The target was a prevent-host-death protein from Streptomyces acidiscabies, possibly a single domain of it. Its binding site spanned strands, loops and a helical stretch, mixing hydrophobic patches with many acidic side chains.

Target sequence: MSAVRFENHTGARTHLKELLDATDEGRVATVRQGNGRAAVVDVEQLRQHLSSAYPSKAEVVAEAGGWSVFVPGLPITADGPTFDEAVNEMVDALREYADDWQERLRLAPNHQAHWGLIQLIALSDDRQLTDWLVGAAQ

Starting minibinder, 77 residues: MTEELRKKVEEIVEIILKYAGEGDVDKIVNIIKNRLDLSDKQLFKLRRVAKVAVRHPSESILRDLKFIVEYIIEFIN

In silico complex, binder last:
């Protein structure tokens, strides 16, 4: 499916309905602005592709007293007295990491590559992040 | 990371290693707070590390937490 191209900001604004209709039809719309180009895509399609590209591979550690969760490659951890509570706490930790990334980390050498993961977090609700953490392959 | 930041990380990890077996998160955080000049946000995130450390006080897990401490000290204000 070819992308729908808008060559400038004014064209995209004037024809916003056509832009959004293209995404409803499963097409990507693009808008040229200055030397760059932006894309408008269906959110759920993008989220699903990002989820596939960035599997969590979460590690859940059980010992006396509860559960801890790690996501390999991310400098965050969470704990809880039950599996579900530990996973829910990791959802909070992921949202904190995304906020920190937007504030400071996107320019840091070791964290710049996380852009795709940050978008996945931003586009996911809590249930979707929970499913992502527990390895739902669906 | 600067040598000053590396020393902070090492001291924080040593405190966690020393006290994790006691199971007292508040004690760990208070010792860190009293010895190091850290922001409130850094201390908040270190509390999460301490909570994991006291739950799973094995040395291998405590070493895995060092990566997270490095992140907090280097990148969180």
């Amino acid at each position: 499916m070819s992308a729908v191209r808008f060559e400038n900001h004014t064209g995209a604004r004037t024809h916003l309905k056509e832009l959004l209709d293209a995404t409803d039809e499963g097409r990507v719309a693009t808008v040229r602005q200055g030397n760059g180009r932006a894309a408008v895509v269906d959110v759920e399609q993008l989220r699903q592709h990002l989820s596939s590209a960035y599997p969590s591979k979460a590690e859940v550690v059980a010992e006396a007293g509860g559960w801890s969760v790690f996501v390999p490659g991310l400098p965050i951890t969470a704990d809880g007295p039950t599996f579900d509570e530990a996973v829910n706490e990791m959802v909070d930790a992921l949202r904190e990491y995304a906020d920190d990334w937007q504030e400071r980390l996107r320019l840091a050498p070791n964290h710049q590559a996380h852009w795709g993961l940050i978008q996945l977090i931003a586009l996911s609700d809590d249930r979707q992040l929970t499913d992502w953490l527990v390895g739902a392959a669906q | 990371m600067t040598e000053e930041l590396r020393k902070k990380v090492e001291e924080i990890v040593e405190i966690i290693l020393k006290y994790a077996g006691e199971g007292d998160v508040d004690k760990i955080v208070n010792i860190i707070k009293n010895r190091l000049d850290l922001s409130d946000k850094q201390l908040f995130k270190l509390r999460r590390v301490a909570k994991v450390a006291v739950r799973h006080p094995s040395e291998s897990i405590l070493r895995d937490l060092k990566f997270i401490v490095e992140y907090i000290i280097e990148f969180i204000n």

All structures and binding effects were computed, not measured. The binder faced the target with helices 3 and 4 and the loop between them. Each design was made from, and compared with, the best one so far, called the template.

## Design 1: Phe44 to Lys

The Phe44 to Lys variant was predicted to bind worse. Either side chain at this helix 3 position only grazed target Glu96, so local contacts did not explain the result. The binder shifted, however, and its Lys41 lost salt bridges to target Asp100 and Glu103. The template stood.

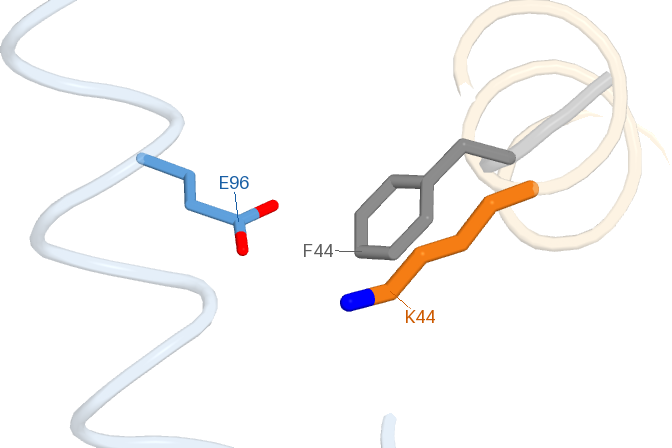
Phe44 to Lys beside target Glu96, with the old side chain gray, the new one orange and the target blue. These views use one predicted model apiece and draw its polar contacts as dashes; the description keeps to bonds found in a majority of the models.

## Design 2: Lys45 to Arg, Arg48 to His

The mutations were Lys45 to Arg and Arg48 to His, and the predicted hold was looser. On helix 3, position 45 kept its salt bridge to target Glu96 but lost the one to Asp100. Arg48 had bridged target Glu89 and Glu96, whereas histidine hydrogen-bonded to Asp79 in a shifted pose. Reduced charge pairing may have mattered, and neither mutation was kept.

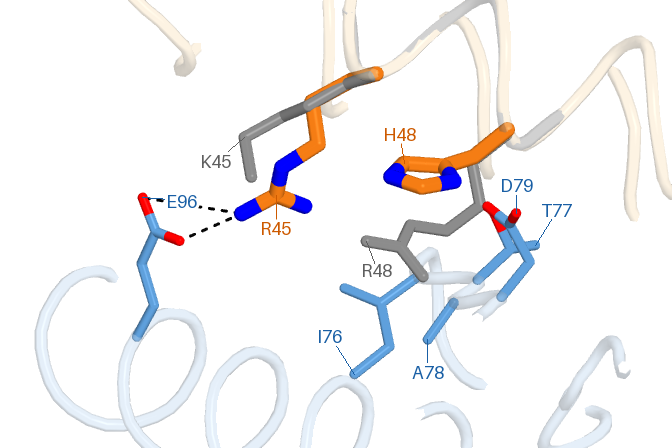
Lys45 to Arg and Arg48 to His near target Thr77, Asp79 and Glu96, with the old binder laid onto the new pose.

## Design 3: Arg55 to His

Within helix 3, Arg55 to His left predicted affinity about the same. Arginine had bridged target Asp79 and hydrogen-bonded to the Gly65 backbone; histidine rested against target Glu63. As the binder moved, its Ser58 and Ser60 gained hydrogen bonds to target Glu59, perhaps compensating. The template was unchanged.

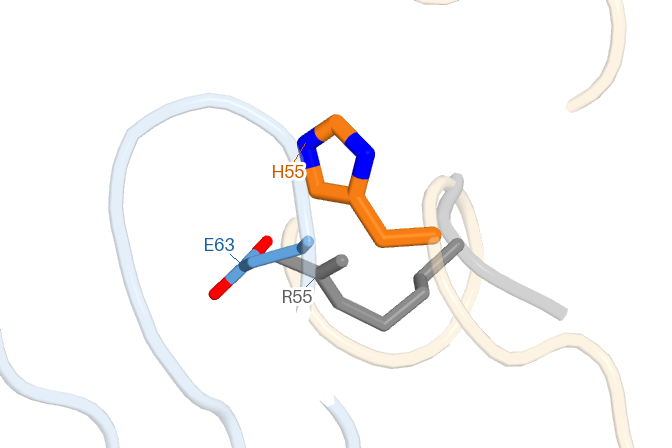
Arg55 to His near target Glu63, with the old binder laid onto the new pose.

## Design 4: Lys45 to Gly, Arg55 to Gln

Consider Lys45 to Gly with Arg55 to Gln, which hurt predicted binding. Glycine gave up the salt bridges to target Glu96 and Asp100, while glutamine traded target Asp79 for contact with Glu63. Glycine also tends to destabilize helices, a possible further cost. The pair was dropped.

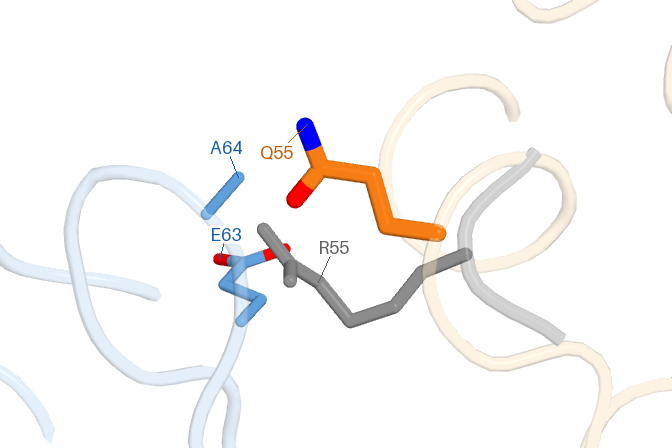
Arg55 to Gln near target Glu63 and Ala64, with the old binder laid onto the new pose.

## Design 5: Arg48 to Tyr

Arg48 to Tyr was evaluated next and gave a far looser predicted binder than the template. Besides forming salt bridges, arginine had lain against target Thr77 and Ala93. The variant could not be placed reliably, leaving its contacts unknown, and was discarded. A rigid, uncharged ring may have suited this acidic spot poorly.

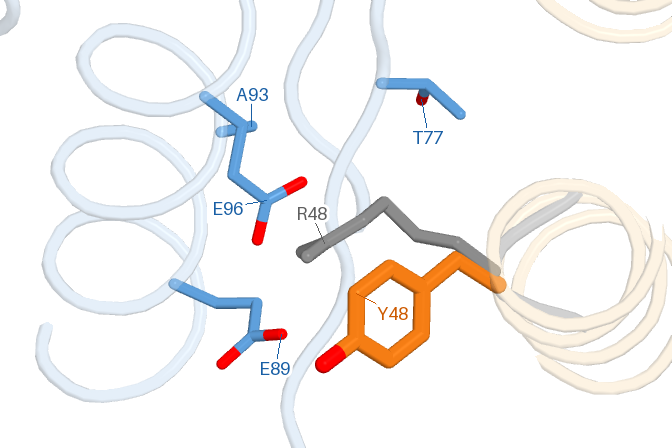
Arg48 to Tyr, laid onto the template's pose, near target Thr77, Glu89, Ala93 and Glu96.

## Design 6: Val52 to Asp, Phe75 to His

With Val52 to Asp and Phe75 to His, modelled binding was far worse. Val52 had touched target Ser68 and Thr77, and Phe75, on helix 4, had touched target Leu105. No dependable arrangement emerged for the variant. Making both hydrophobic contacts polar was a plausible cause, and the template stayed.

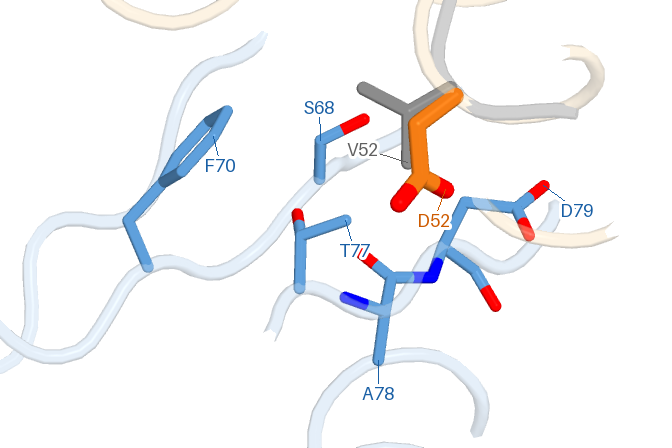
Val52 to Asp, laid onto the template's pose, near target Ser68, Phe70, Thr77 and Asp79.

## Design 7: His56 to Ile, Phe67 to Tyr

The mutations were His56 to Ile and Phe67 to Tyr, and the predicted hold was tighter. In the loop, isoleucine stayed against target Val61 and Ser68 but lacked histidine's hydrogen bonds. On helix 4, Phe67 had met only target Pro75. In the shifted pose, tyrosine added hydrogen bonds to target His111, His114 and the Asn110 backbone. Its hydroxyl offered a plausible explanation, although neither mutation was tested alone. Both entered the template.

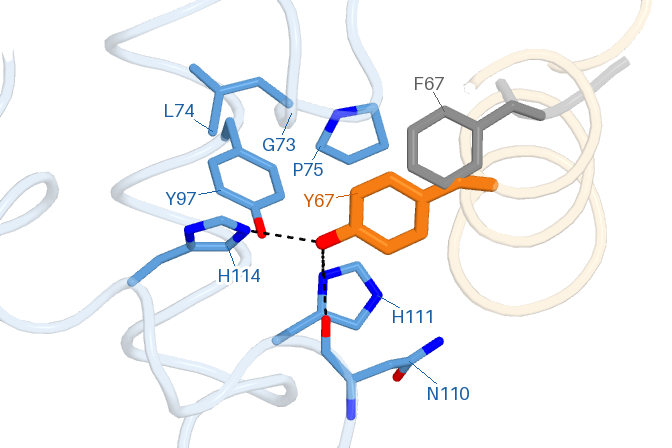
Phe67 to Tyr near target Pro75, Asn110, His111 and His114.

## Design 8: Arg48 to Ser

Within helix 3, Arg48 to Ser increased predicted affinity. Arginine, which in this template bridged target Asp79 and Glu89, gave way to a serine hydrogen-bonded to Thr77 and Asp79. Binder Lys51 and Ile68 also gained contacts with that stretch, suggesting that a small side chain let the helices settle closer. Ser48 was carried forward.

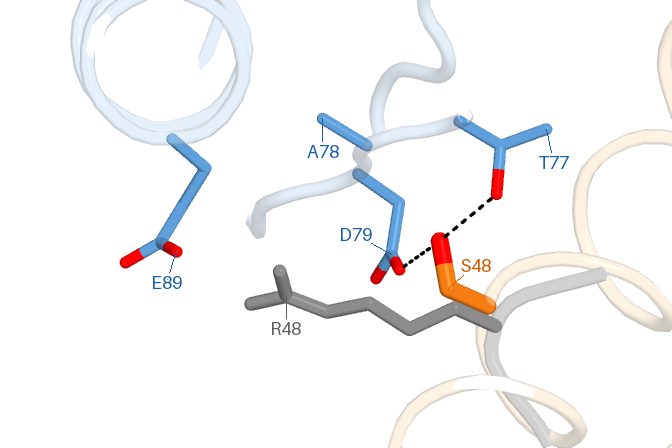
Arg48 to Ser near target Thr77, Ala78, Asp79 and Glu89.

## Design 9: Ser60 to Ala, Tyr67 to Asn

Take Ser60 to Ala with Tyr67 to Asn, both on helix 4, which greatly hurt predicted binding. Alanine lost the hydrogen bond to target Glu59 and the contact with Phe70. Asparagine merely brushed target Pro75 and Asn110, apparently too short to reproduce tyrosine's packing and hydrogen bonds. Neither was kept.

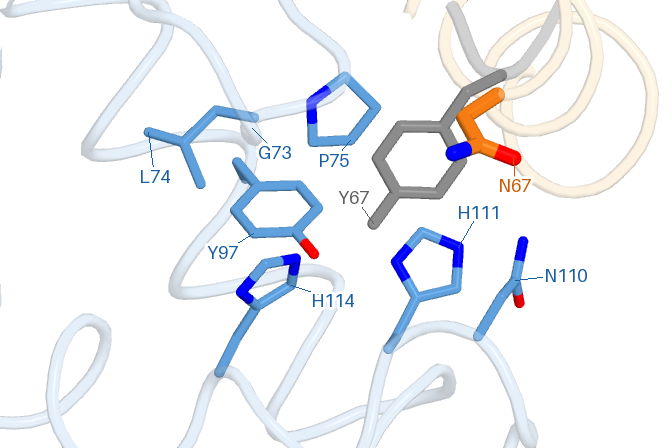
Tyr67 to Asn near target Pro75, Asn110, His111 and His114.

## Design 10: Val49 to Ala, Phe75 to Tyr

Val49 to Ala and Phe75 to Tyr were evaluated together and gave a tighter predicted binder. On helix 3, valine had scarcely reached target Thr77, whereas the alanine backbone hydrogen-bonded to it, perhaps because less bulk allowed a closer approach. Tyr75 kept phenylalanine's contacts with target Arg104 and Leu105, and binder Val52 gained contact with target Phe70. Both mutations joined the template, their separate contributions unresolved.

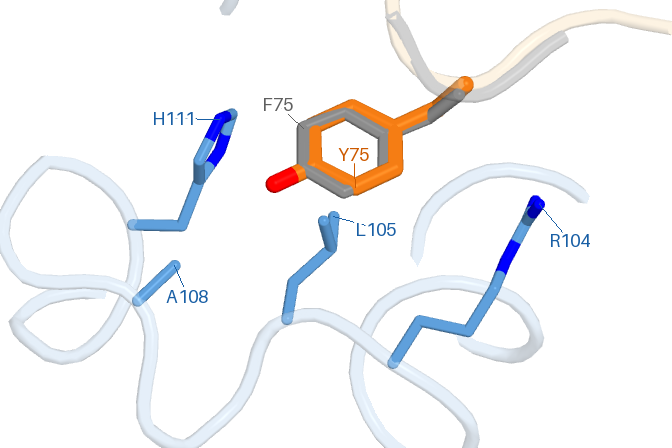
Phe75 to Tyr near target Arg104, Leu105, Ala108 and His111.

## Design 11: Ser48 to Arg, Ile56 to His

The variant with Ser48 to Arg and Ile56 to His was predicted to bind far worse. These restored residues did find partners: arginine bridged target Asp79 and Glu89, and histidine hydrogen-bonded to target Glu59. Yet binder Ala49 lost its bond to target Thr77, and binder Val52 left target Phe70. Close fit seemed to outweigh added salt bridges, and the template stood.

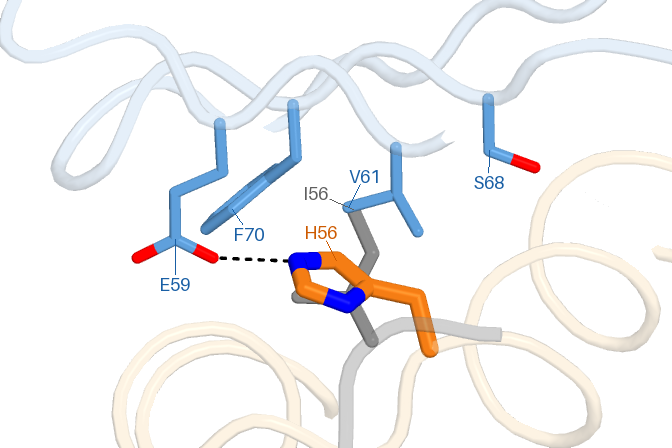
Ile56 to His near target Glu59, Val61, Ser68 and Phe70.

## Design 12: Asp64 to Ala

The mutation was Asp64 to Ala, on helix 4, and the predicted hold was looser. Alanine still touched target Phe70 but could not replace aspartate's hydrogen bond to the target's Gly73 backbone. That bond probably helped anchor the helix, and Asp64 remained.

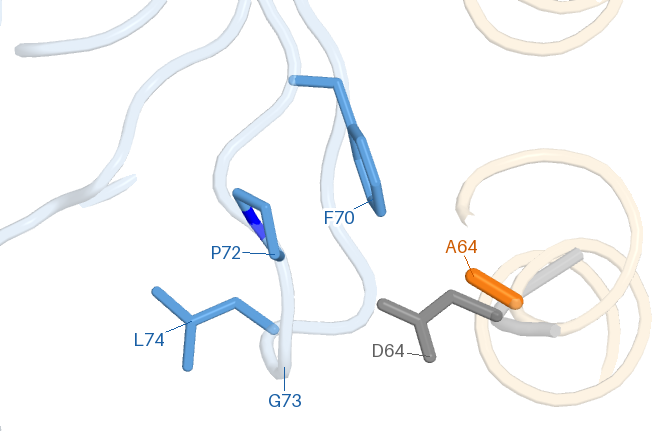
Asp64 to Ala near target Phe70, Pro72, Gly73 and Leu74.

## Design 13: Arg55 to Gln, Ile61 to Met

Together, Arg55 to Gln and Ile61 to Met did not appreciably alter predicted affinity. Glutamine stayed against target Glu63 but lost hydrogen bonds to Ser68 and the Trp67 backbone. On helix 4, methionine met target Phe70 as isoleucine had. Both positions appeared tolerant, and the template was retained.

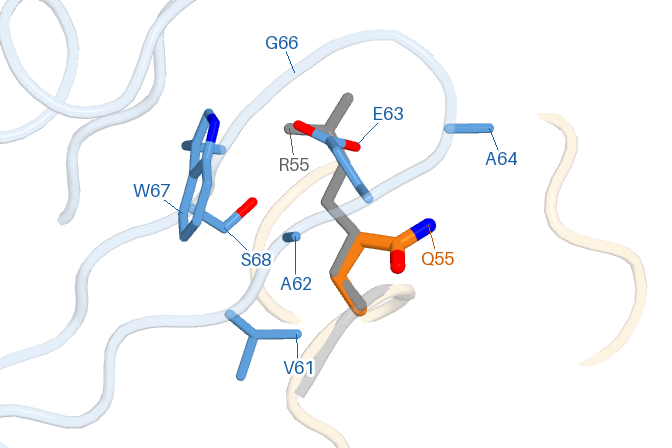
Arg55 to Gln near target Glu63, Gly66, Trp67 and Ser68.

## Design 14: Ser58 to Lys, Ser60 to Trp

Consider Ser58 to Lys with Ser60 to Trp, which hurt predicted binding. Both serines, where the loop entered helix 4, had hydrogen-bonded to target Glu59. Lysine found no lasting partner, while tryptophan leaned on target Glu59 and Phe70. Binder Ile56 also lost its packing, suggesting that added bulk displaced the loop. The serines stayed.

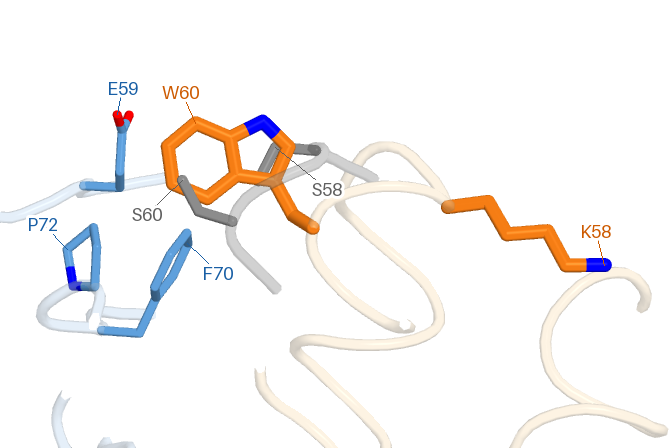
Ser58 to Lys and Ser60 to Trp near target Glu59, Phe70 and Pro72.

## Design 15: Tyr75 to Phe, Ile76 to Gln

Tyr75 to Phe and Ile76 to Gln, near the C-terminus, gave a binder predicted to be about as tight as the template. Phenylalanine preserved the contacts with target Arg104 and Leu105, so the hydroxyl looked dispensable. Glutamine hydrogen-bonded to target Asp100, which isoleucine had only skimmed, without net benefit. Neither was adopted.

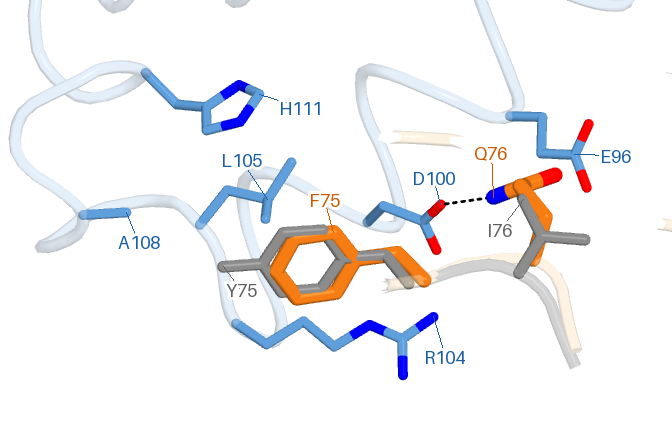
Tyr75 to Phe and Ile76 to Gln near target Asp100, Arg104 and Leu105.

## Design 16: Ser48 to Asp

For the Ser48 to Asp variant, computed binding was worse. Serine's hydrogen bonds to target Thr77 and Asp79 were replaced by a negative charge beside Asp79, probably causing repulsion. Binder Ala49 also lost its backbone bond to target Thr77. Ser48 remained.

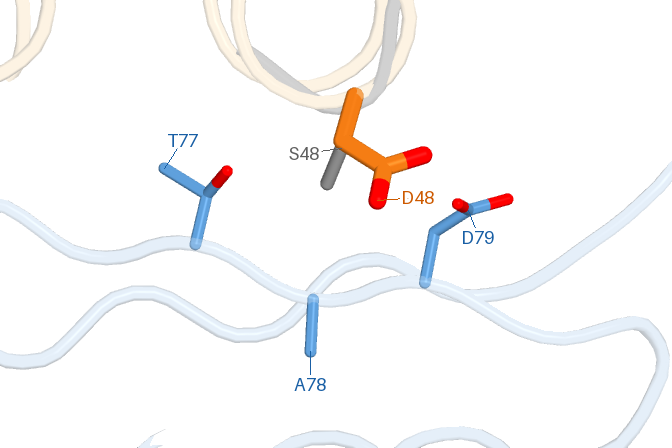
Ser48 to Asp near target Thr77, Ala78 and Asp79.

## What the predictions favored

Design 10 was the overall best, with a confidently modelled interface and far better predicted binding than the start. It carried Arg48 to Ser, Val49 to Ala, His56 to Ile, Phe67 to Tyr and Phe75 to Tyr.

Final sequence: MTEELRKKVEEIVEIILKYAGEGDVDKIVNIIKNRLDLSDKQLFKLRSAAKVAVRIPSESILRDLKYIVEYIIEYIN

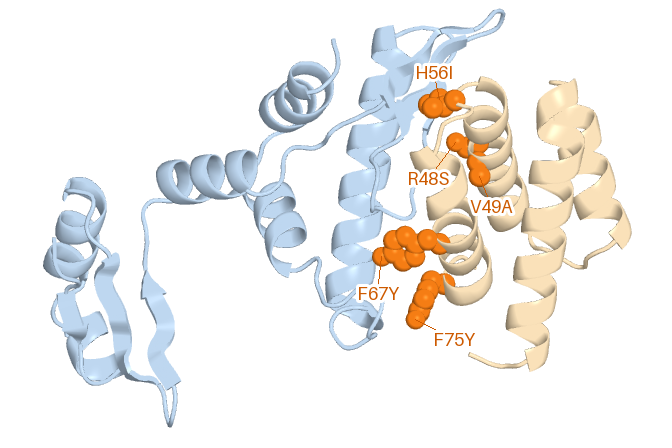
The final complex, with the target pale blue, the binder pale orange and side chains that differ from the start as orange spheres.

On binder helix 3, the predictions favored small residues at 48 and 49 beside target Thr77, with a neutral hydrogen-bonding group at 48. Hydrophobic Val52 met target Phe70, and binder Lys41 and Lys45 paired with target Glu96. Around the binder's loop, the favored combination was isoleucine at 56 and small hydroxyl side chains at 58 and 60 for target Glu59.

On helix 4, they favored Asp64 for the target's Gly73 backbone, Tyr67 for target Asn110, His111 and His114, and an aromatic ring at 75 for target Leu105. Binder Ile68 and Tyr71 also lay against the target but were never varied, while positions 55, 61 and 76 appeared to allow some latitude. Preferences drawn from paired mutations remained less certain.

The predictions argued against bulk or negative charge at binder position 48, lysine at 44, replacing Lys45, large residues at 58 and 60, polar replacements at 52 and 75 together, and shortening 64 or 67. Although the site was acidic, close fit and well-placed hydrogen bonds appeared to count for more than added positive charge.